Scientist: The residue that catches my eye on this target is a histidine in a loop rich in aspartates, beside a helix face lined with small and greasy side chains. The target is an ArnR1-like winged helix-turn-helix domain-containing protein from Planctomycetaceae, and the binder is a nanobody. Here are the two starting sequences.

Target: MTDCMTDITAPRRLDDSSRRLLEAYAASTAVLLATNPEHDGRIDRLHDVDGLTDDELPMLHGQLLAAGLIEFDLNDRDGGVYSITSEGKRLLSKTSEAESESDAA

Starting binder: DVQLVESGGGSVQAGGSLRLSCAASGRTSILLHAAWFRQAPGKEREFVVAIRVSDGKTSYADSVKGRFTISVDNAKDTVYLQMNSLKPEDTAVYYCAAIRRSPDTGPRYFYWGLGTQVTVSS

Modelled complex:
Amino acid sequence: MTDCMTDITAPRRLDDSSRRLLEAYAASTAVLLATNPEHDGRIDRLHDVDGLTDDELPMLHGQLLAAGLIEFDLNDRDGGVYSITSEGKRLLSKTSEAESESDAA
Amino acid sequence: DVQLVESGGGSVQAGGSLRLSCAASGRTSILLHAAWFRQAPGKEREFVVAIRVSDGKTSYADSVKGRFTISVDNAKDTVYLQMNSLKPEDTAVYYCAAIRRSPDTGPRYFYWGLGTQVTVSS
Repeated sequence: MTDCMTDITAPRRLDDSSRRLLEAYAASTAVLLATNPEHDGRIDRLHDVDGLTDDELPMLHGQLLAAGLIEFDLNDRDGGVYSITSEGKRLLSKTSEAESESDAA
Repeated sequence: DVQLVESGGGSVQAGGSLRLSCAASGRTSILLHAAWFRQAPGKEREFVVAIRVSDGKTSYADSVKGRFTISVDNAKDTVYLQMNSLKPEDTAVYYCAAIRRSPDTGPRYFYWGLGTQVTVSS
């Protein structure tokens, strides 16, 4: 049973593993855009994320997608691409004390 | 696979200088972009500077413009950060980052370094 109030799945805070993946997407995007401003902000699925195992990555991507923190383009013929959302960036800009507060959705 | 290791961190008085290095080792790969990030205690890791290796284009965070300079020595596969006019606000763990690819493949991979501490005393 899912409803609009399961927008509570937009987490009040991320677990450490999801945060690591979100940070990796934010950092990769920032590096690319800093020197390629015309880049659309879409990057290949990340694989070698420090502190995460390959087995965790599908679930973590799913969690970030469900929370609206990253987006996925299924129609990209180069194997799919991801981009961090405004909500994802705002969540990361909060201090670590914010882990107990409402999300920046 | 590929490992990035920073060095050159340490303690310095405000107004001083430090030069950080980031050496890559492990599997052969081509450096496409290099960057430095930093993380102060209790704060998110923040962008400092990036360089596009193909043409040397750089982009600096406003807080470090005119004080910090990124460079790359392709022959040594080493990235540098020259930090001048250091302020206590620059105190952080500094991480290098790289976007690299295997010589004959299309996909790009993002790598973090291990981090090196920079402490600036007033």

Colleague: That histidine is His47, with Asp44, Asp48 and Asp50 nearby; the helix face includes Ala27, Val31 and Ala34. Numbering is sequential along each chain, not an antibody scheme. In the starting model, the binder's Tyr109 packs on His47, its Phe110 on Ala27 and Ser28, and its His33 on Val31 and Leu32. The structures and the binding outcomes are all computed, so take each effect as a prediction, not a measurement. I compare each variant with the template, the best design so far, and a variant predicted to do better becomes the next template.

Scientist: Take I51L in CDR2 together with F110L in CDR3. Does the pair damage binding to the target?

Colleague: It does; predicted binding suffers, and the template stays. Ile51 only grazes the target's Thr35, whereas Phe110 lies on Ala27 and Ser28. Neither leucine is placed confidently, so their contacts can't be read. Losing the aromatic ring at 110 may matter, but the pair doesn't separate the two mutations.

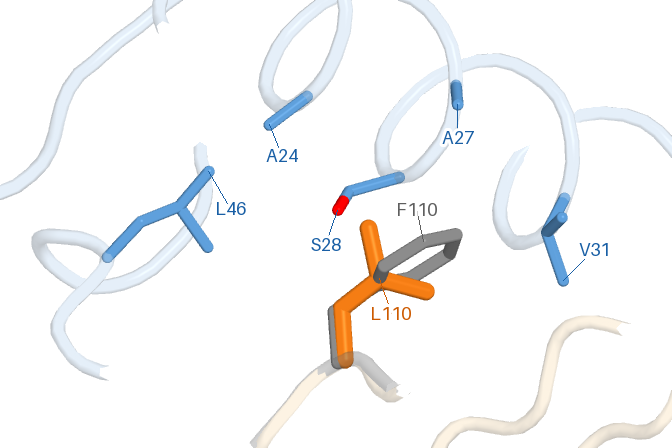
F110L in close-up, with the old side chain in gray, the new one in orange and target residues Ala24, Ala27, Ser28, Val31 and Leu46 in blue. Throughout, dashed lines are the polar contacts of just the one model drawn; the discussion ignores those that don't recur across predictions.

Scientist: Next, S59G in CDR2 with P107R in CDR3. Does this variant improve affinity for the target?

Colleague: Yes, predicted affinity improves, and both mutations enter the template. Ser59 packs on the target's Ala34; Gly59 just skims Ala34 and Thr35. Pro107 sits lightly by Asp44, while Arg107 lightly meets His47. Elsewhere, Ala50 now packs on Val31 and Tyr111 on Asp48, though Arg52 loses its contacts with Asn36. A positive charge near the acidic loop may help, but the gain belongs to the pair.

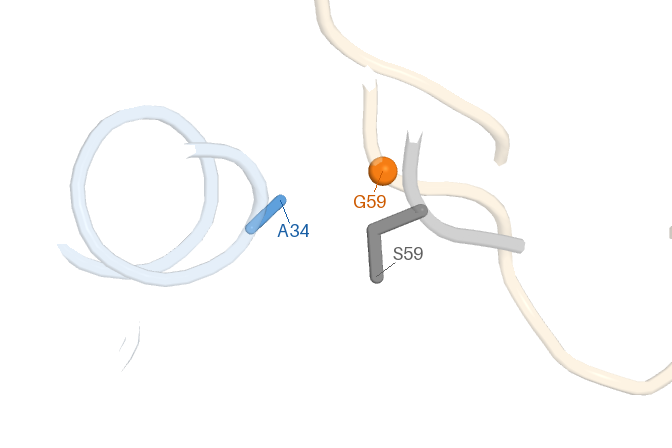
S59G in close-up, with the target's Ala34.

Scientist: Staying in CDR3, is R108T plus Y111R harmful or helpful to the complex?

Colleague: Helpful, by the prediction, and the template now carries both. Arg108 makes only slight contact with the target's Asp44 and Arg45; Thr108 forms a backbone-to-backbone hydrogen bond with His47. Tyr111 packs on and hydrogen-bonds to Asp48, and Arg111 replaces that with salt bridges to Asp48 and Asp50. Opposite charges plausibly favor Arg111, though the two mutations aren't tested apart.

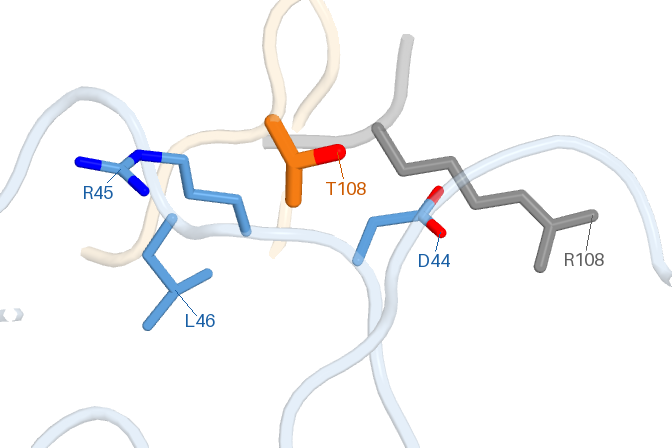
R108T in close-up, with the target's Asp44, Arg45 and Leu46.

Scientist: Would the K57L variant, changed in CDR2, outcompete the template?

Colleague: Plausibly no; it is predicted to lose, so Lys57 stays. Lys57 packs along the target's Thr35, and Leu57 hardly reaches it. That thinner contact may contribute, but it is a small change to rest an explanation on.

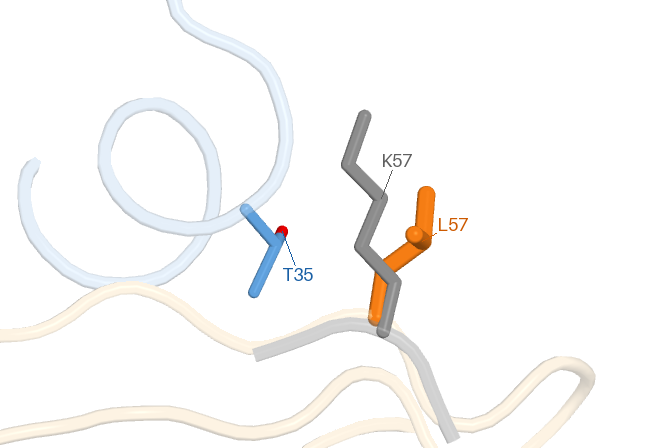
K57L in close-up, with the target's Thr35.

Scientist: Here's a claim: the F110S variant is a better binder than the template. Agree or disagree?

Colleague: Disagree; it is predicted to bind far worse, and the template keeps Phe110. In the current template, that ring packs on the target's Ala24, Ala27, Ser28 and Leu46, while its backbone hydrogen-bonds with the backbone of Asp48. Ser110 has no reliable placement. A small polar side chain probably can't replace a large aromatic one on this mostly greasy surface.

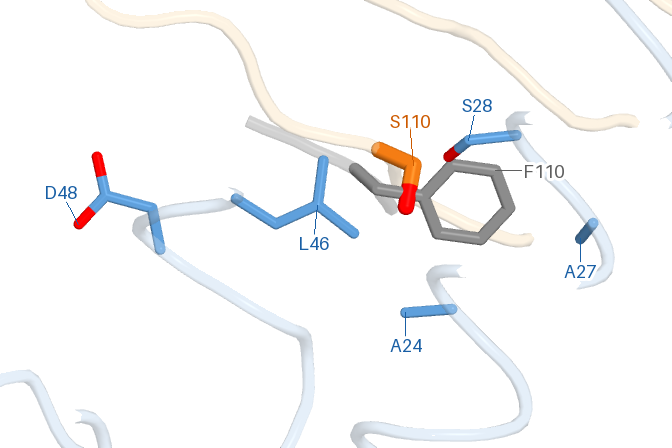
F110S in close-up, with the target's Ala24, Ala27, Ser28, Leu46 and Asp48.

Scientist: Now CDR1. Does H33Y damage binding?

Colleague: It doesn't; predicted binding improves, and Tyr33 joins the template. His33 packs on the target's Val31 and Leu32. Tyr33 keeps both and adds Thr35. The larger aromatic side chain likely covers more of this helix.

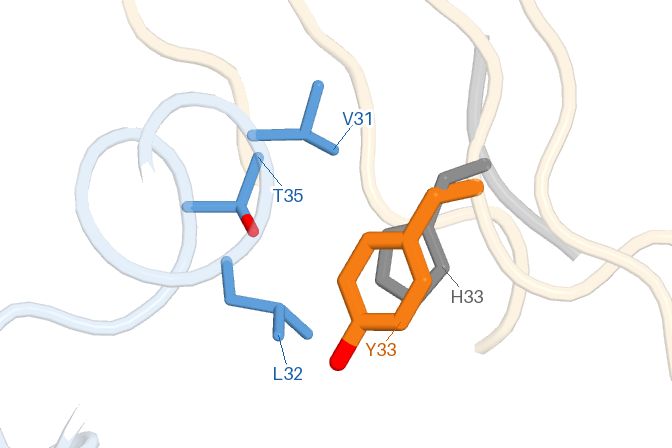
H33Y in close-up, with the target's Val31, Leu32 and Thr35.

Scientist: What about R101E in CDR3: does it improve affinity?

Colleague: No, predicted affinity drops, and Arg101 stays. Arg101 forms a salt bridge with the target's Asp44; Glu101 has no steady contact. Arg111 gains packing on Asp50, but Tyr109 lets go of His47. The likely reason is charge: glutamate would face an acidic residue with a negative charge of its own.

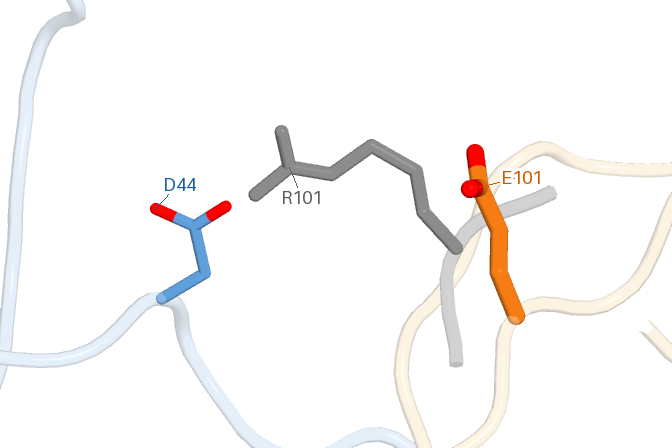
R101E in close-up, with the target's Asp44.

Scientist: Back to position 33. Is Y33T harmful or helpful?

Colleague: Harmful, and by a large predicted margin, so the template keeps Tyr33. Of that tyrosine's contacts with the target's Val31, Leu32 and Thr35, Thr33 keeps only Val31. Ala35 picks up Val31 and Phe110 picks up Ser28, but Tyr109 loses His47. Threonine is probably too small to cover what tyrosine covers.

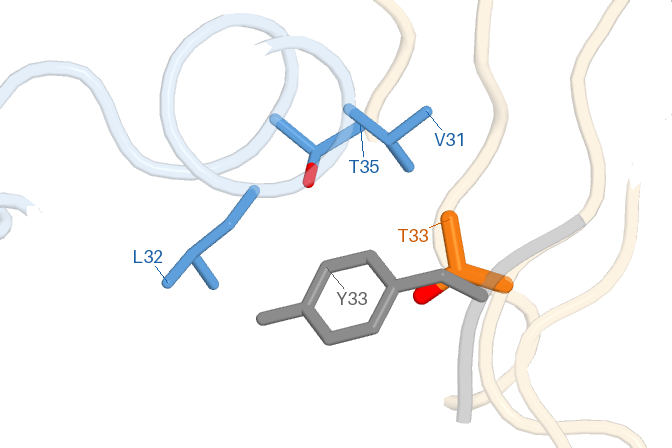
Y33T in close-up, with the target's Val31, Leu32 and Thr35.

Scientist: Would the I51N variant outcompete the template?

Colleague: Plausibly not; the two are predicted to be evenly matched, and the template is unchanged. Ile51 brushes the target's Thr35, and so does Asn51. With so little contact either way, the switch from greasy to polar may simply have little to act on.

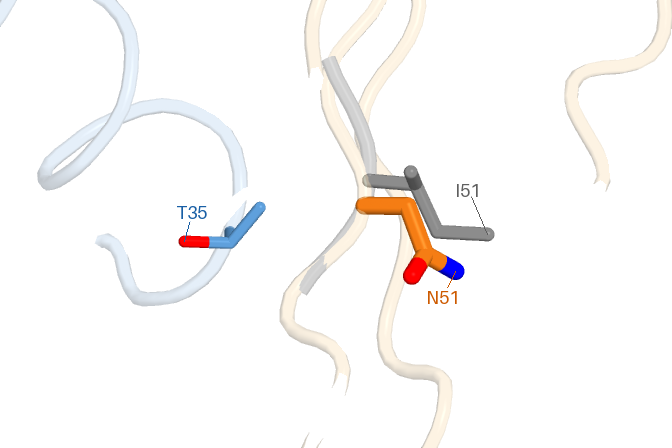
I51N in close-up, with the target's Thr35.

Scientist: Suppose K57L is tried again, now that Tyr33 is in the template. The claim is that it binds better. Agree?

Colleague: Disagree; it's predicted to be about equal, and Lys57 stays. As before, the packing on the target's Thr35 thins to a light touch. This time the binder's Asp1 also no longer sits close to the like-charged Asp48. Tyr33 now covers Thr35 too, which may make Lys57 less important, but that is a tentative reading.

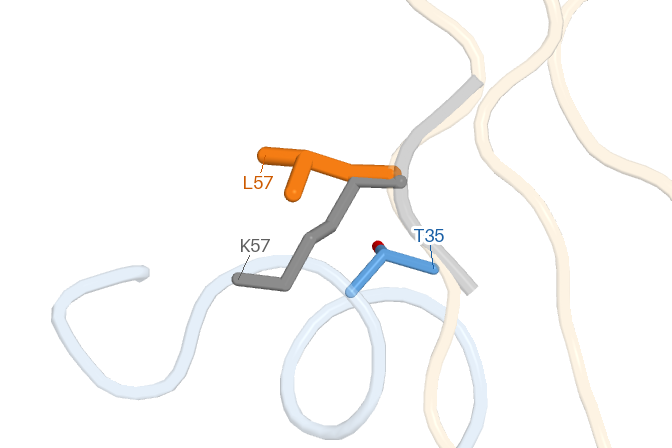
K57L in the newer template, in close-up with the target's Thr35.

Scientist: Does A50V, in CDR2, damage binding?

Colleague: It does; predicted binding suffers badly, and Ala50 stays. The contacts don't explain it. Ala50 packs on the target's Val31, while Val50 packs on Val31, Ala34 and Thr35, and Lys57 even gains a hydrogen bond to the backbone of Thr35. Perhaps the extra bulk crowds a tight spot, but the contact list doesn't show that.

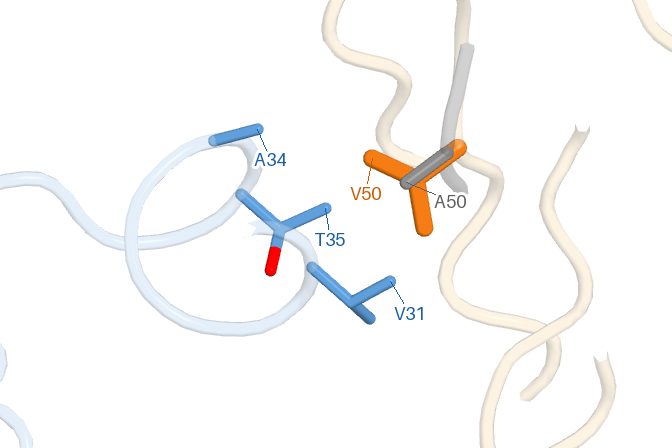
A50V in close-up, with the target's Val31, Ala34 and Thr35.

Scientist: Could Y33R with Y109W improve affinity?

Colleague: No, predicted affinity drops, and both tyrosines stay. Arg33 still packs on the target's Val31 and Leu32 and hydrogen-bonds to Thr35. Tyr109 packs on His47 and Asp48, but Trp109 keeps only Asp48. Ala35 gains Val31 and Phe110 gains Ser28, while Phe47 loses Val31. Arginine may suit the greasy helix less well than an aromatic ring, but the pair leaves the blame unassigned.

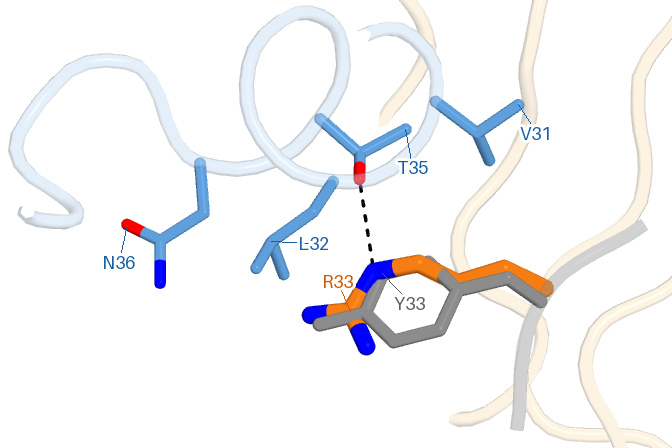
Y33R in close-up, with the target's Val31, Leu32, Thr35 and Asn36.

Scientist: Is I99H plus R107K, both in CDR3, harmful or helpful?

Colleague: Harmful, with a large predicted loss, so the template is unchanged. Ile99 packs on the target's Ser28 and Val31; His99 only skims Ser28 and Leu46. Lys107 keeps both the positive charge and the packing on His47. Arg52 gains a hydrogen bond to Asn36 and Arg111 packs on Asp50, while Tyr109 loses His47. The more polar histidine is the likelier culprit, though the pair can't prove it.

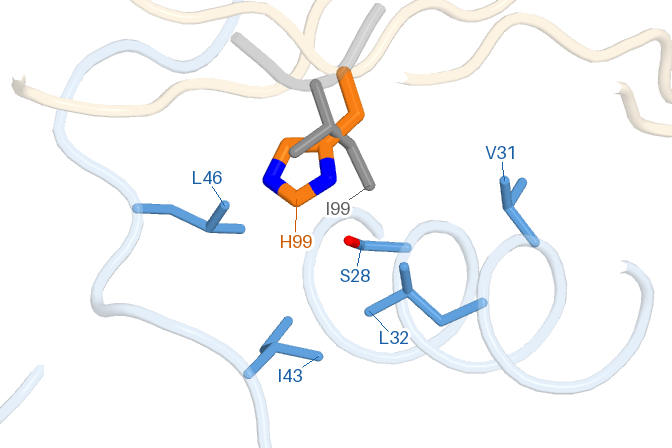
I99H in close-up, with the target's Ser28, Val31, Leu32, Ile43 and Leu46.

Scientist: Would the G106P variant, also in CDR3, outcompete the template?

Colleague: Plausibly no; it is predicted to lose, and Gly106 stays. Gly106 has no steady contact with the target, and Pro106 lightly touches Asp44. Tyr33 and Arg52 even gain hydrogen bonds to Asn36, so the contacts don't account for the loss. Proline is stiffer than glycine and may restrict the loop.

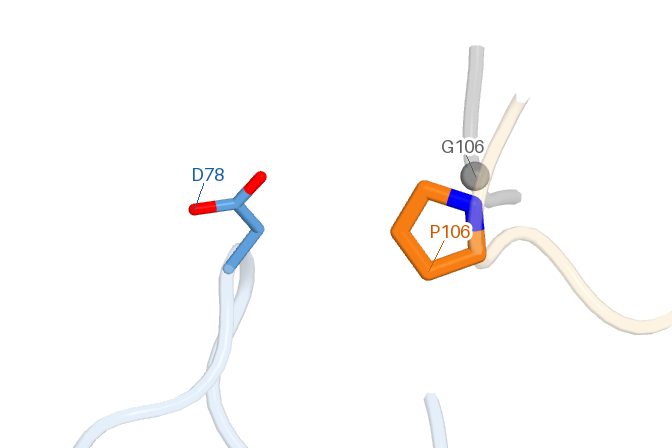
G106P in close-up, with the target's Asp78.

Scientist: Claim: the Y109S variant binds better than the template. Agree or disagree?

Colleague: Agree; it is predicted to bind better, and Ser109 enters the template. Tyr109 packs on the target's His47 and Asp48. Ser109 gives up His47 but keeps Asp48, and Arg111 adds packing on Asp50. A small polar residue seems to suit this spot, though the contacts alone wouldn't foretell a gain.

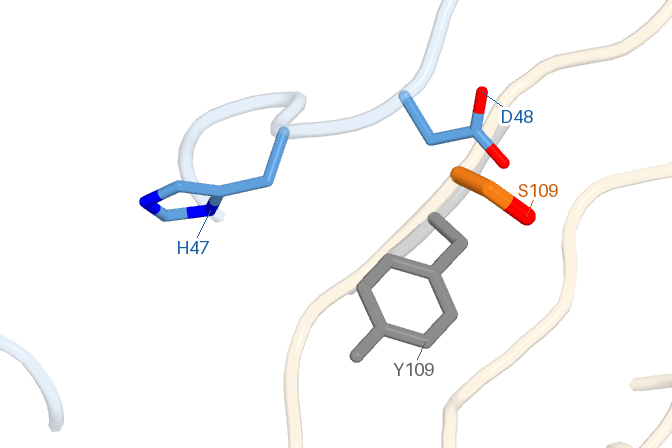
Y109S in close-up, with the target's His47 and Asp48.

Scientist: And G59Y with T108R: does that damage binding?

Colleague: It does; predicted binding suffers badly, and the template stays. Gly59 barely meets the target's Ala34 and Thr35, whereas Tyr59 packs on Ala34. Thr108 packs on Ile43 and Leu46; Arg108 trades them for packing and a salt bridge with Asp44, keeping the backbone hydrogen bond to His47. Arg52 gains a hydrogen bond to Asn36, but Phe47 loses Val31 and Ile99 loses Ile43. The new charge pairing apparently doesn't repay the losses, though neither mutation is isolated.

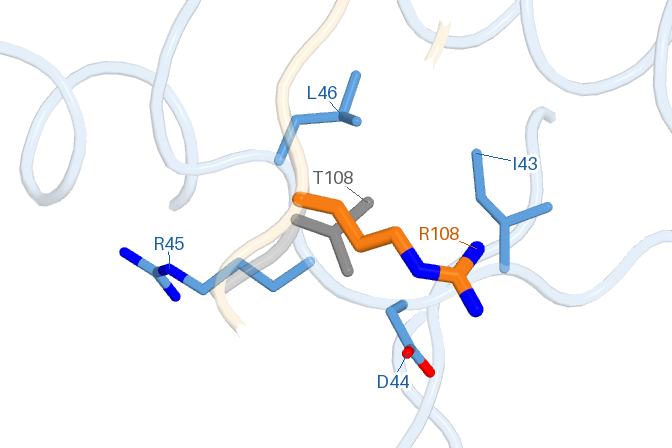
T108R in close-up, with the target's Ile43, Asp44, Arg45 and Leu46.

Scientist: So which design comes out on top?

Colleague: The template carrying H33Y, S59G, P107R, R108T, Y109S and Y111R. It is predicted to bind far better than the starting design.

Final binder: DVQLVESGGGSVQAGGSLRLSCAASGRTSILLYAAWFRQAPGKEREFVVAIRVSDGKTGYADSVKGRFTISVDNAKDTVYLQMNSLKPEDTAVYYCAAIRRSPDTGRTSFRWGLGTQVTVSS

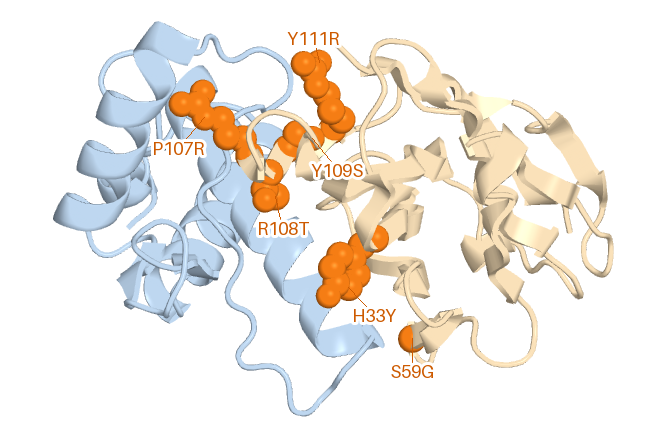
The whole final complex, with the target in pale blue, the binder in pale orange and the side chains that differ from the start as orange spheres.

Scientist: What does this target want from a binder?

Colleague: The predictions favor a greasy, aromatic core with positive charge around it. Phe110 should stay aromatic over Ala24, Ala27 and Leu46, since serine there costs a great deal. Position 33 favors tyrosine across Val31, Leu32 and Thr35; threonine is much worse, and arginine loses in a pair. Ile99 probably needs to stay greasy, though histidine is tested only alongside another mutation.

Around the acidic loop, Arg101 suits Asp44, and Arg111 suits Asp48 and Asp50, though Arg111 arrives with Thr108. Positive charge at 107 fits the same pattern with similar doubt. It isn't welcome everywhere: Arg108 features in a badly losing pair, despite its salt bridge. Ser109 is favored over tyrosine beside Asp48.

Avoid a negative charge at 101, added bulk at 50 and proline at 106. Glycine at 59 looks sound, but it is only ever tested in pairs. Position 51 tolerates asparagine, and Lys57 matters less once Tyr33 is present. Above all, don't just count contacts: A50V gains them and is still predicted to bind far worse.